# Side-chain swaps in a minibinder against Tse2

This site on Tse2, a toxin from Pseudomonas aeruginosa, posed a mixed chemical problem: a binder had to accommodate several arginines, exposed loop backbone and scattered hydrophobic side chains on a surface of loops and strands. All structures and outcomes here were computed by a structure prediction model, not measured.

Target sequence: MSYDYEKTSLTLYRAVFKANYDGDVGRYLHPDKELAEAAEVAPLLHPTFDSPNTPGVPARAPDIVAGRDGLYAPDTGGTSVFDRAGVLRRADGDFVIPDGTDIPPDLKVKQDSYNKRLQATHYTIMPAKPMYREVLMGQLDNFVRNAIRRQWEKARGL

Starting binder sequence: MTREELAFANFRYYVRRLKRVAKKRGLSEEEQEELAERLYEEFLAFGAGNMELLEDIMDNIDEYIDEFLKERSQ

Predicted structure:
Amino acid sequence: MSYDYEKTSLTLYRAVFKANYDGDVGRYLHPDKELAEAAEVAPLLHPTFDSPNTPGVPARAPDIVAGRDGLYAPDTGGTSVFDRAGVLRRADGDFVIPDGTDIPPDLKVKQDSYNKRLQATHYTIMPAKPMYREVLMGQLDNFVRNAIRRQWEKARGL
Amino acid sequence: MTREELAFANFRYYVRRLKRVAKKRGLSEEEQEELAERLYEEFLAFGAGNMELLEDIMDNIDEYIDEFLKERSQ
């Protein structure tokens, strides 16, 4: 059976804060061929699943929560991206998800609202159907791989 | 605590900080409340709550206030 992927209809940008990751995620701001062929990728599209505790401030809300059944479902949160680069000023740069990138079939990209101050539209990458955390993490990593491959396709005129 | 309750608690903490900085800069009580309403609209506009946006605003709080004052004067 042939499987057709839904694709991004525009270029999306994921703000990268290097301090949030182990290792050198700066490579993802300008992926090279080695990264395009890598089996493992940095968790650039993972939402925050936990509520980290910082003394003197309320615990930060996680980006997504599971239901009572332990599954992450549509419209329960997700990963923030924008249709414009440089929206978050404190970011070290943006990871690019080009137009025409295959969206893993278990994920969807939901358009939220336009922010006039930022002159950008917010989108949320989220589960398309209920799934366990590990499955969601794996699908988000697949999306990163697909985006890097699409960047290389576009560089070659494909 | 539910995700919504945590998000609202985060928002309240950020509003207090925004107002404190605005007050130090000499903004009126009315201007402080207008800023709070502006931040609330941004908090609501992103569906599931965009904590990254609120954190970015707080990391650039003086610039946020500057933009508000510029818009207000136009």

The binder had 74 residues in four helices. Helix 1 lay along the Tse2 loop from V57 to V65, helix 2 met the strands carrying Tse2 F82, N115 and H122, helix 3 faced Tse2 R14, R60 and L88 to R90, and helix 4 reached Tse2 R117. Each variant was compared with the best design up to that point, called the working design. Residues belong to the binder unless marked as the target's.

## E52M/D56I

In helix 3, E52 formed a salt bridge with Tse2 R14, close to the like-charged Tse2 D63. D56 touched Tse2 L88 and hydrogen-bonded to the backbone of Tse2 R89 and R90. Predicted affinity decreased sharply. M52 only grazed the target, and I56 lay against Tse2 F17. Losing both acids' polar contacts probably caused the drop.

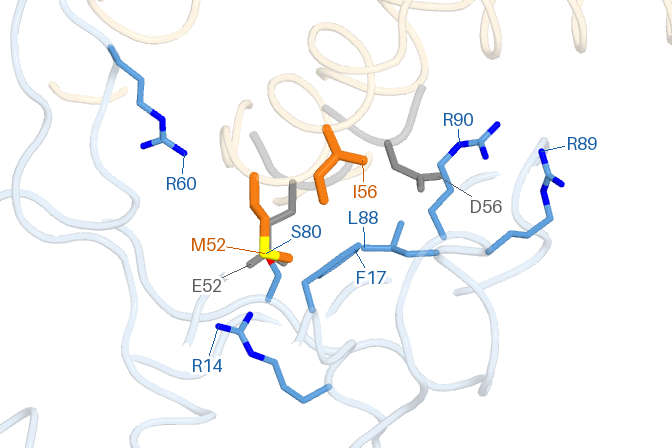
E52M/D56I beside Tse2 R14, F17 and L88 to R90, with old side chains gray, new ones orange and target residues blue. In every panel, a dashed line is a polar contact in that particular model; the discussion ignores those that don't recur across predictions.

## F11L/E55D

F11 in helix 1 had no stable target contact, while E55 in helix 3 paired with Tse2 R60. The result was a slight predicted loss. L11 likewise made no stable contact and D55 kept the salt bridge, so the cause was unclear.

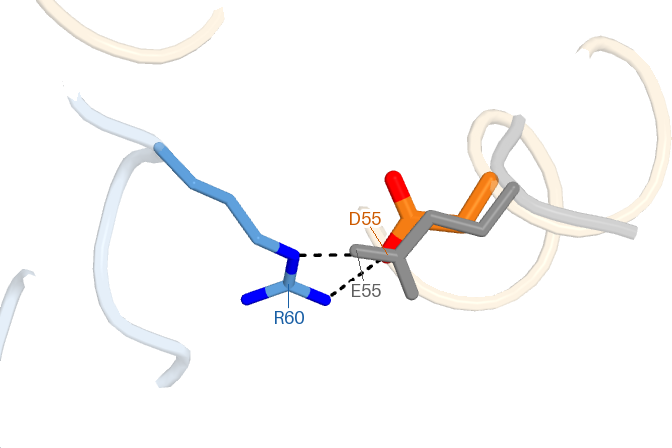
E55D beside Tse2 R60.

## Y13I/D56Q

Y13 in helix 1 rested on Tse2 V57 and P58, and D56 held the backbone of Tse2 R89 and R90. Predicted affinity hardly moved, and the swaps were not kept. I13 still touched Tse2 P58, while Q56 retained Tse2 L88 and the bond to Tse2 R89. A neutral amide could apparently do part of the aspartate's job.

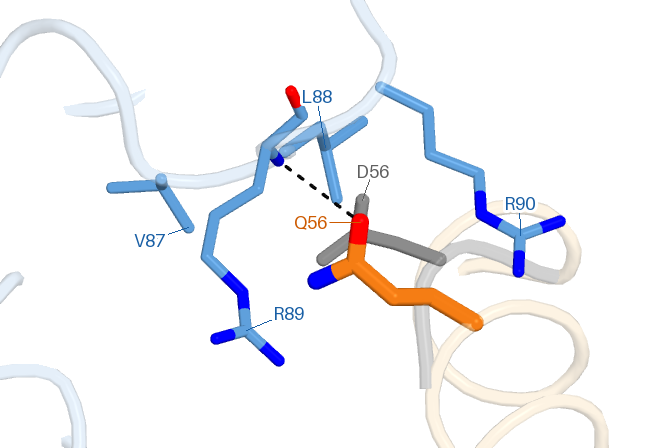
D56Q beside Tse2 V87, L88, R89 and R90.

## E42D/F46W

In helix 2, E42 hydrogen-bonded to Tse2 N115 and paired with Tse2 R117, while F46 sat against Tse2 F82, N115 and H122. By the model, this variant was about as likely to bind, and the working design stood. D42 preserved both interactions. W46 added contact with Tse2 L118 and a hydrogen bond to the Tse2 S113 backbone, with no net benefit for the pair.

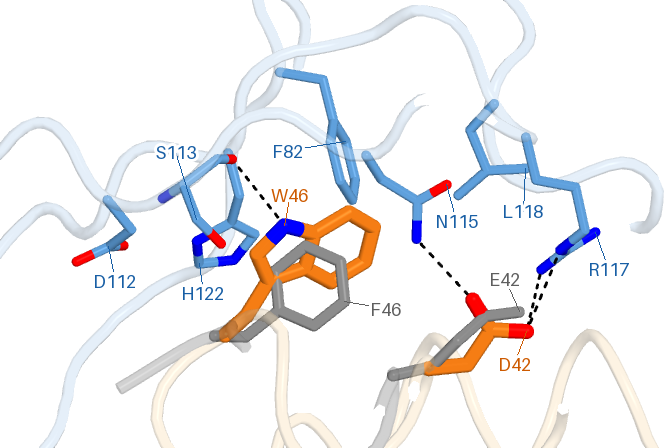
E42D/F46W among Tse2 F82, S113, N115, R117, L118 and H122.

## F46L/E67D

These swaps replaced the ring touching Tse2 F82, N115 and H122 and shortened the helix 4 acid paired with Tse2 R117. Predicted affinity was essentially unchanged, so neither was adopted. L46 had no lasting target contact, and D67 switched to Tse2 R89. Either the ring contributed little or other changes offset its loss.

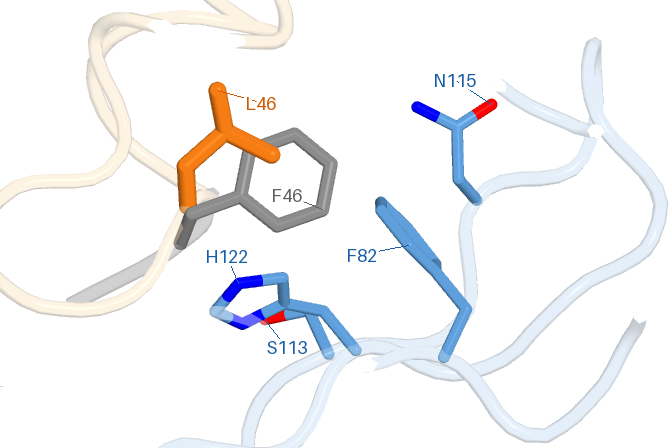
F46L near Tse2 F82, S113, N115 and H122.

## N10M

The amide of N10 in helix 1 hydrogen-bonded to the backbone of Tse2 A59 and A61. The swap was predicted to be neutral and was set aside. M10 gave up those bonds and leaned on Tse2 P58, suggesting that they were dispensable or that nonpolar contact compensated.

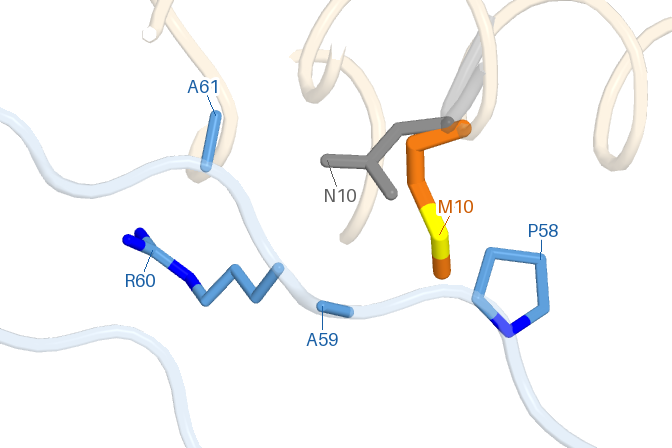
N10M beside Tse2 P58 to A61.

## R3T/I57W

R3 in helix 1 touched Tse2 P62 and V65 and hydrogen-bonded to that proline's backbone. I57 in helix 3 touched Tse2 R117. The pair was expected to reduce affinity. Both new residues kept the packing, but T3 lost the hydrogen bond, and bonds from N10 to Tse2 A61 and E42 to Tse2 N115 also disappeared. Either swap could have been responsible.

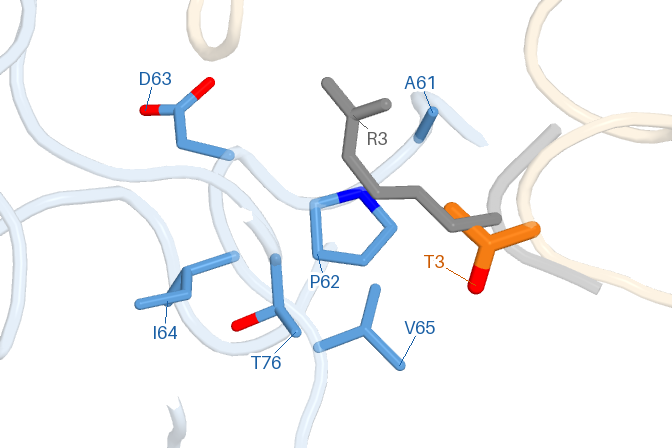
R3T beside Tse2 A61 to V65 and T76.

## E42D

This swap alone shortened the helix 2 acid that engaged Tse2 N115 and R117. Predicted affinity increased slightly, and the variant became the working design. D42 kept both partners, and A45 now touched Tse2 N115. The shorter side chain may have let the helix settle closer to the strand.

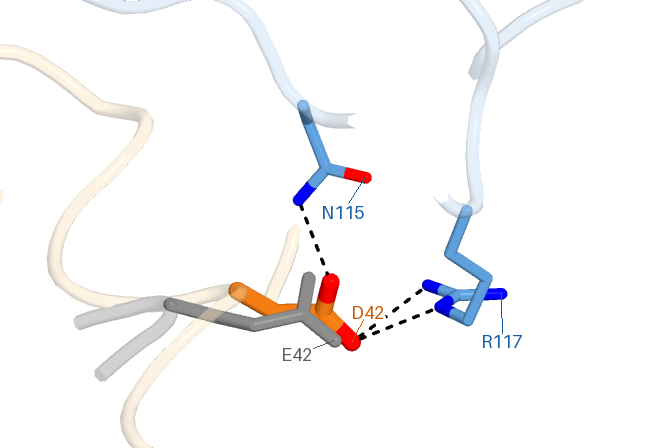
E42D beside Tse2 N115 and R117.

## L6E/D42E

L6 in helix 1 lay on Tse2 A61, and D42 engaged Tse2 N115 and R117. The variant brought a predicted loss. Both replacements kept those partners, but A45 lost touch with Tse2 N115. Placing a charge against a nonpolar alanine plausibly added to the cost of undoing E42D.

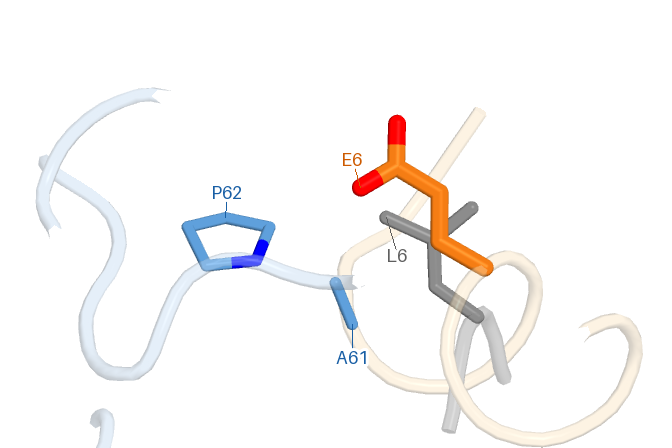
L6E beside Tse2 A61 and P62.

## R3W/D59E

In the working design, R3 ran along Tse2 P62 to V65 and bonded to the Tse2 T76 backbone. D59 in helix 3 formed a salt bridge with Tse2 R90. The model rated the variant less likely to bind. W3 bonded to the Tse2 P62 backbone but left Tse2 D63 and I64, while E59 touched Tse2 R90 without the bridge. Either change might explain the decline.

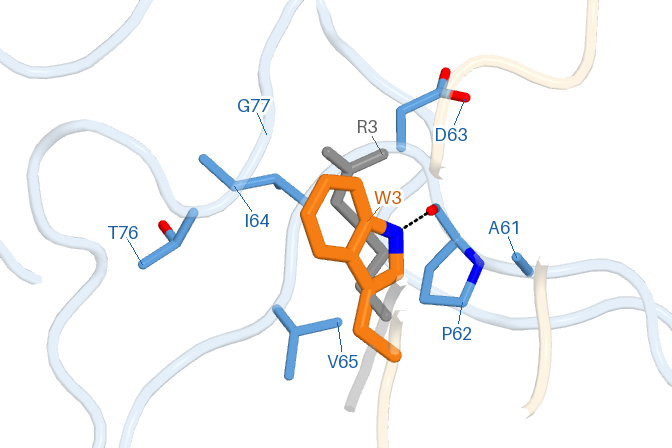
R3W among Tse2 P62, V65, T76 and G77.

## R38M/A45S

In helix 2, R38 lay against the similarly charged Tse2 R117, and A45 touched Tse2 N115. A slight predicted gain carried both swaps into the working design. M38 kept the packing without the charge, and S45 hydrogen-bonded to Tse2 N115 and, through its own backbone, to Tse2 S113. Reduced repulsion and added hydrogen bonding were both plausible contributors.

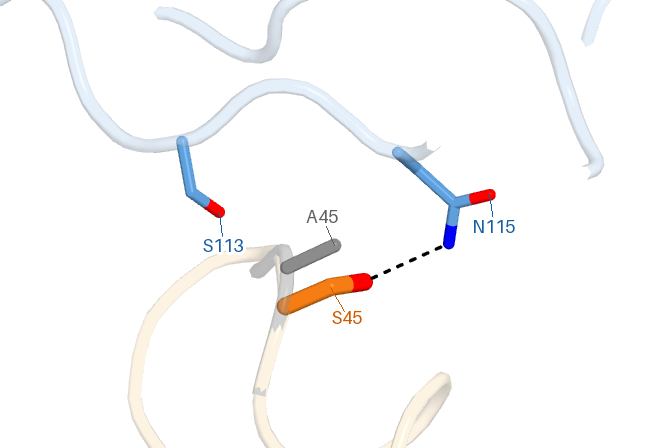
A45S beside Tse2 S113 and N115.

## S45N/E52F

S45 bonded to Tse2 S113 and N115, while E52 paired with Tse2 R14. The predicted loss was large. N45 stayed with Tse2 S113 but lost Tse2 N115, and F52 rested on Tse2 F17. As with E52M, a hydrophobic residue had removed the salt bridge, which implicated position 52, although neither variant isolated it.

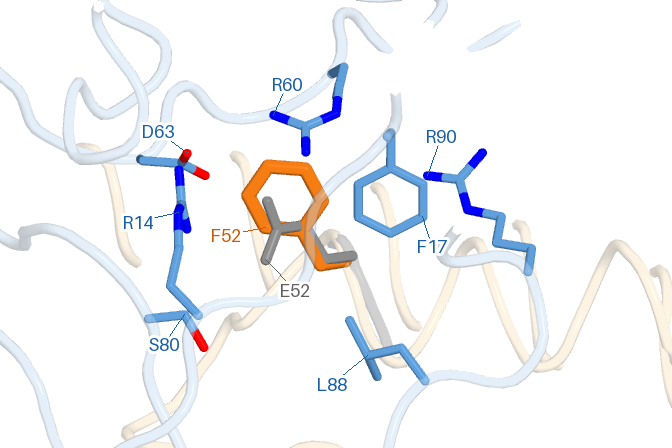
E52F among Tse2 R14, F17, D63, S80 and L88.

## L6M/E67D

L6 touched only Tse2 A61, and E67 by now bridged Tse2 R89 and R117. The swaps were expected to enhance affinity slightly, and both were retained. M6 spread across Tse2 A59, A61 and P62, while D67 paired only with Tse2 R89. Flexible methionine may have fitted the loop better, though its share could not be separated.

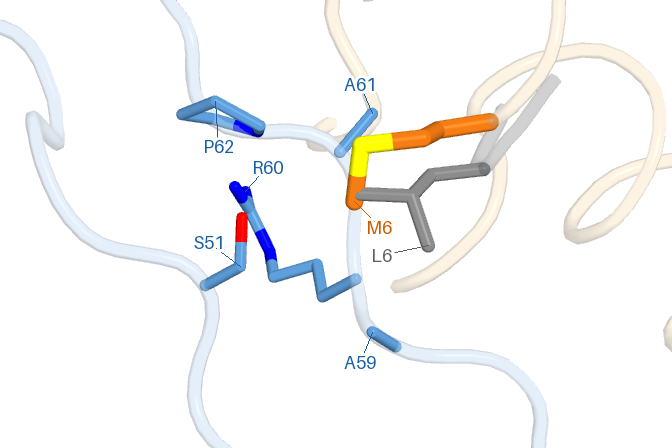
L6M beside Tse2 A59, R60, A61 and P62.

## F8Q/F46M

F8 in helix 1 made no persistent target contact, and F46 rested on Tse2 F82 and H122. Predicted affinity increased, making this the working design. M46 kept both partners and hydrogen-bonded through its backbone to Tse2 H122, while E52 gained a bond to Tse2 S80 and contact with Tse2 L88. Methionine may have allowed better seating, but Q8, though also off the interface, could have helped indirectly.

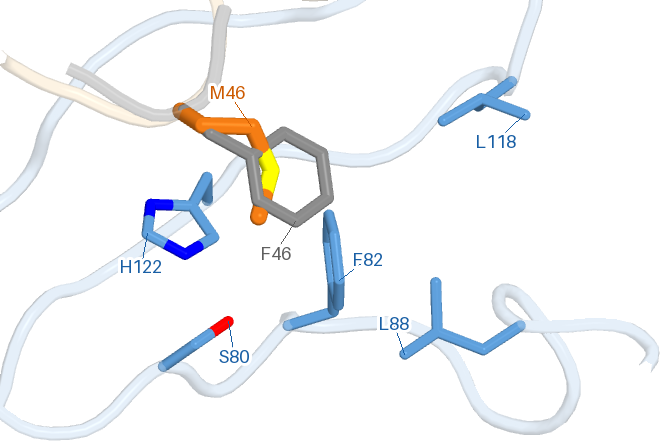
F46M among Tse2 S80, F82, L88, L118 and H122.

## R3W/A9V

R3 now bonded to the backbone of Tse2 P62 and D63, while A9, also in helix 1, just brushed Tse2 P58. Predicted affinity decreased. V9 made fuller contact with that proline, but W3 lost Tse2 D63 and I64 and again reached Tse2 T76 and G77. The repeat suggested that tryptophan suited this loop less well than flexible arginine, with its several hydrogen-bond donors.

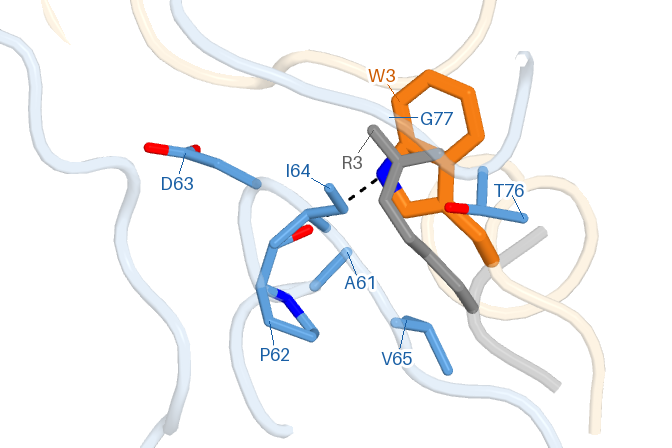
R3W beside Tse2 A61 to V65, T76 and G77.

## N60E/D67Y

N60, in the loop after helix 3, touched Tse2 R89, which also paired with D67. By the model, binding became less likely. E60 formed salt bridges with Tse2 R89 and R90, while Y67 lay on Tse2 R117, which M38 no longer touched. The new bridges apparently did not make up for the lost acid at 67 and the changes elsewhere.

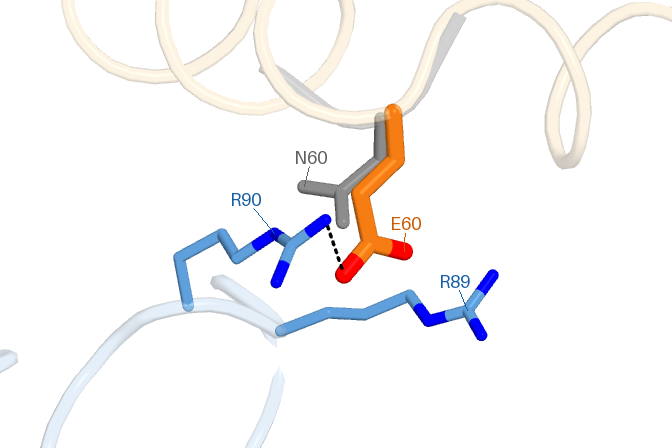
N60E beside Tse2 R89 and R90.

## E55Y/D67E

E55 was paired with Tse2 R60, and D67 with Tse2 R89. These swaps were expected to reduce affinity greatly. Y55 touched Tse2 R60 and bonded to the Tse2 A61 backbone but offered no countercharge. E67 moved to Tse2 R117, and E52 lost Tse2 S80 and L88. Since earlier working designs had carried E67, the tyrosine seemed the likelier cause.

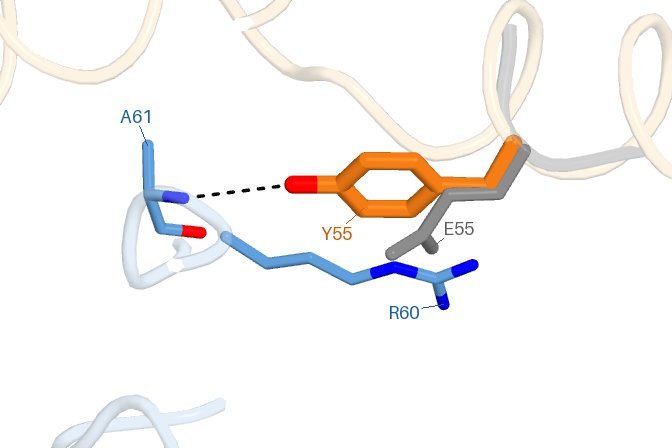
E55Y beside Tse2 R60 and A61.

## S45A/M46F

Two helix 2 positions returned to their starting residues, removing S45, which bonded to Tse2 N115, and M46, which engaged Tse2 F82 and H122. Predicted affinity decreased steeply. A45 and F46 still touched those partners but made neither hydrogen bond, and distant R3 lost its bonds to Tse2 P62 and D63. The pair may therefore have altered how the whole binder sat.

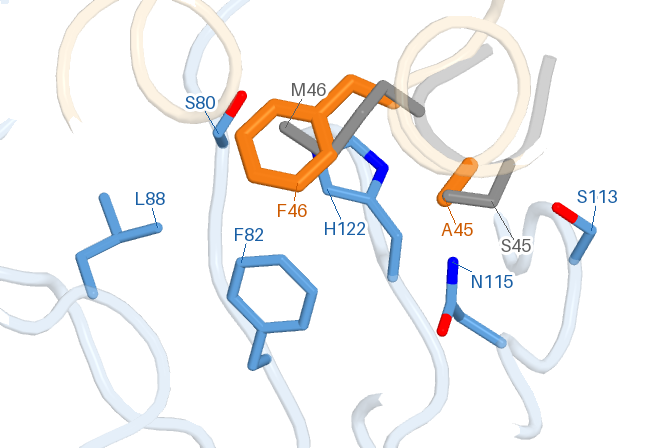
S45A/M46F among Tse2 S80, F82, N115 and H122.

## The resulting design and what Tse2 favored

The best design overall was the one reached with F8Q/F46M. It carried L6M/F8Q/R38M/E42D/A45S/F46M/E67D, had a confidently modelled interface, and showed a large predicted gain over the start.

Final binder sequence: MTREEMAQANFRYYVRRLKRVAKKRGLSEEEQEELAEMLYEDFLSMGAGNMELLEDIMDNIDEYIDDFLKERSQ

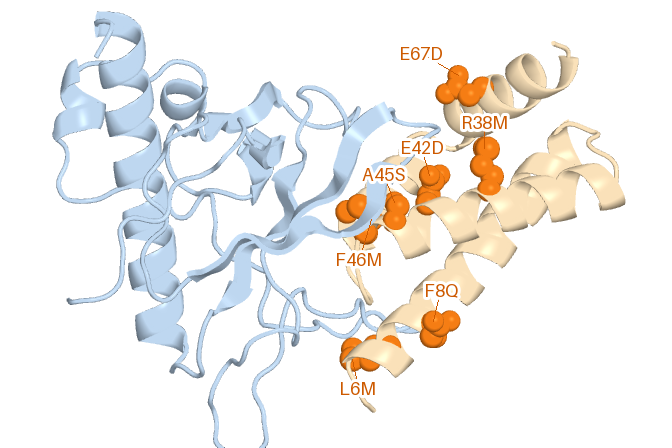
The final complex, with Tse2 pale blue, the binder pale orange and side chains that differ from the start as orange spheres.

The predictions favored acids facing the target's arginines: D42 for Tse2 R117, E52 for Tse2 R14, E55 for Tse2 R60, and E63 and D67 for Tse2 R89. Position 56 appeared to need a polar group that could bond to loop backbone, with aspartate retained and glutamine tolerated. Uncharged methionine was the preferred residue at 38, beside Tse2 R117.

Elsewhere, the predictions favored serine at 45 together with methionine at 46 against the strands, and arginine at 3 with methionine at 6 along the Tse2 loop from A59 to V65. Positions 10 and 13 tolerated the nonpolar swaps tried.

Predicted losses accompanied hydrophobic or aromatic replacements for the acids at 52, 55, 56 and 67, a negative charge at 6, and threonine or tryptophan at 3. Most swaps came in pairs, so these single-position preferences remained inferences, and added contacts alone were no guarantee of a predicted gain.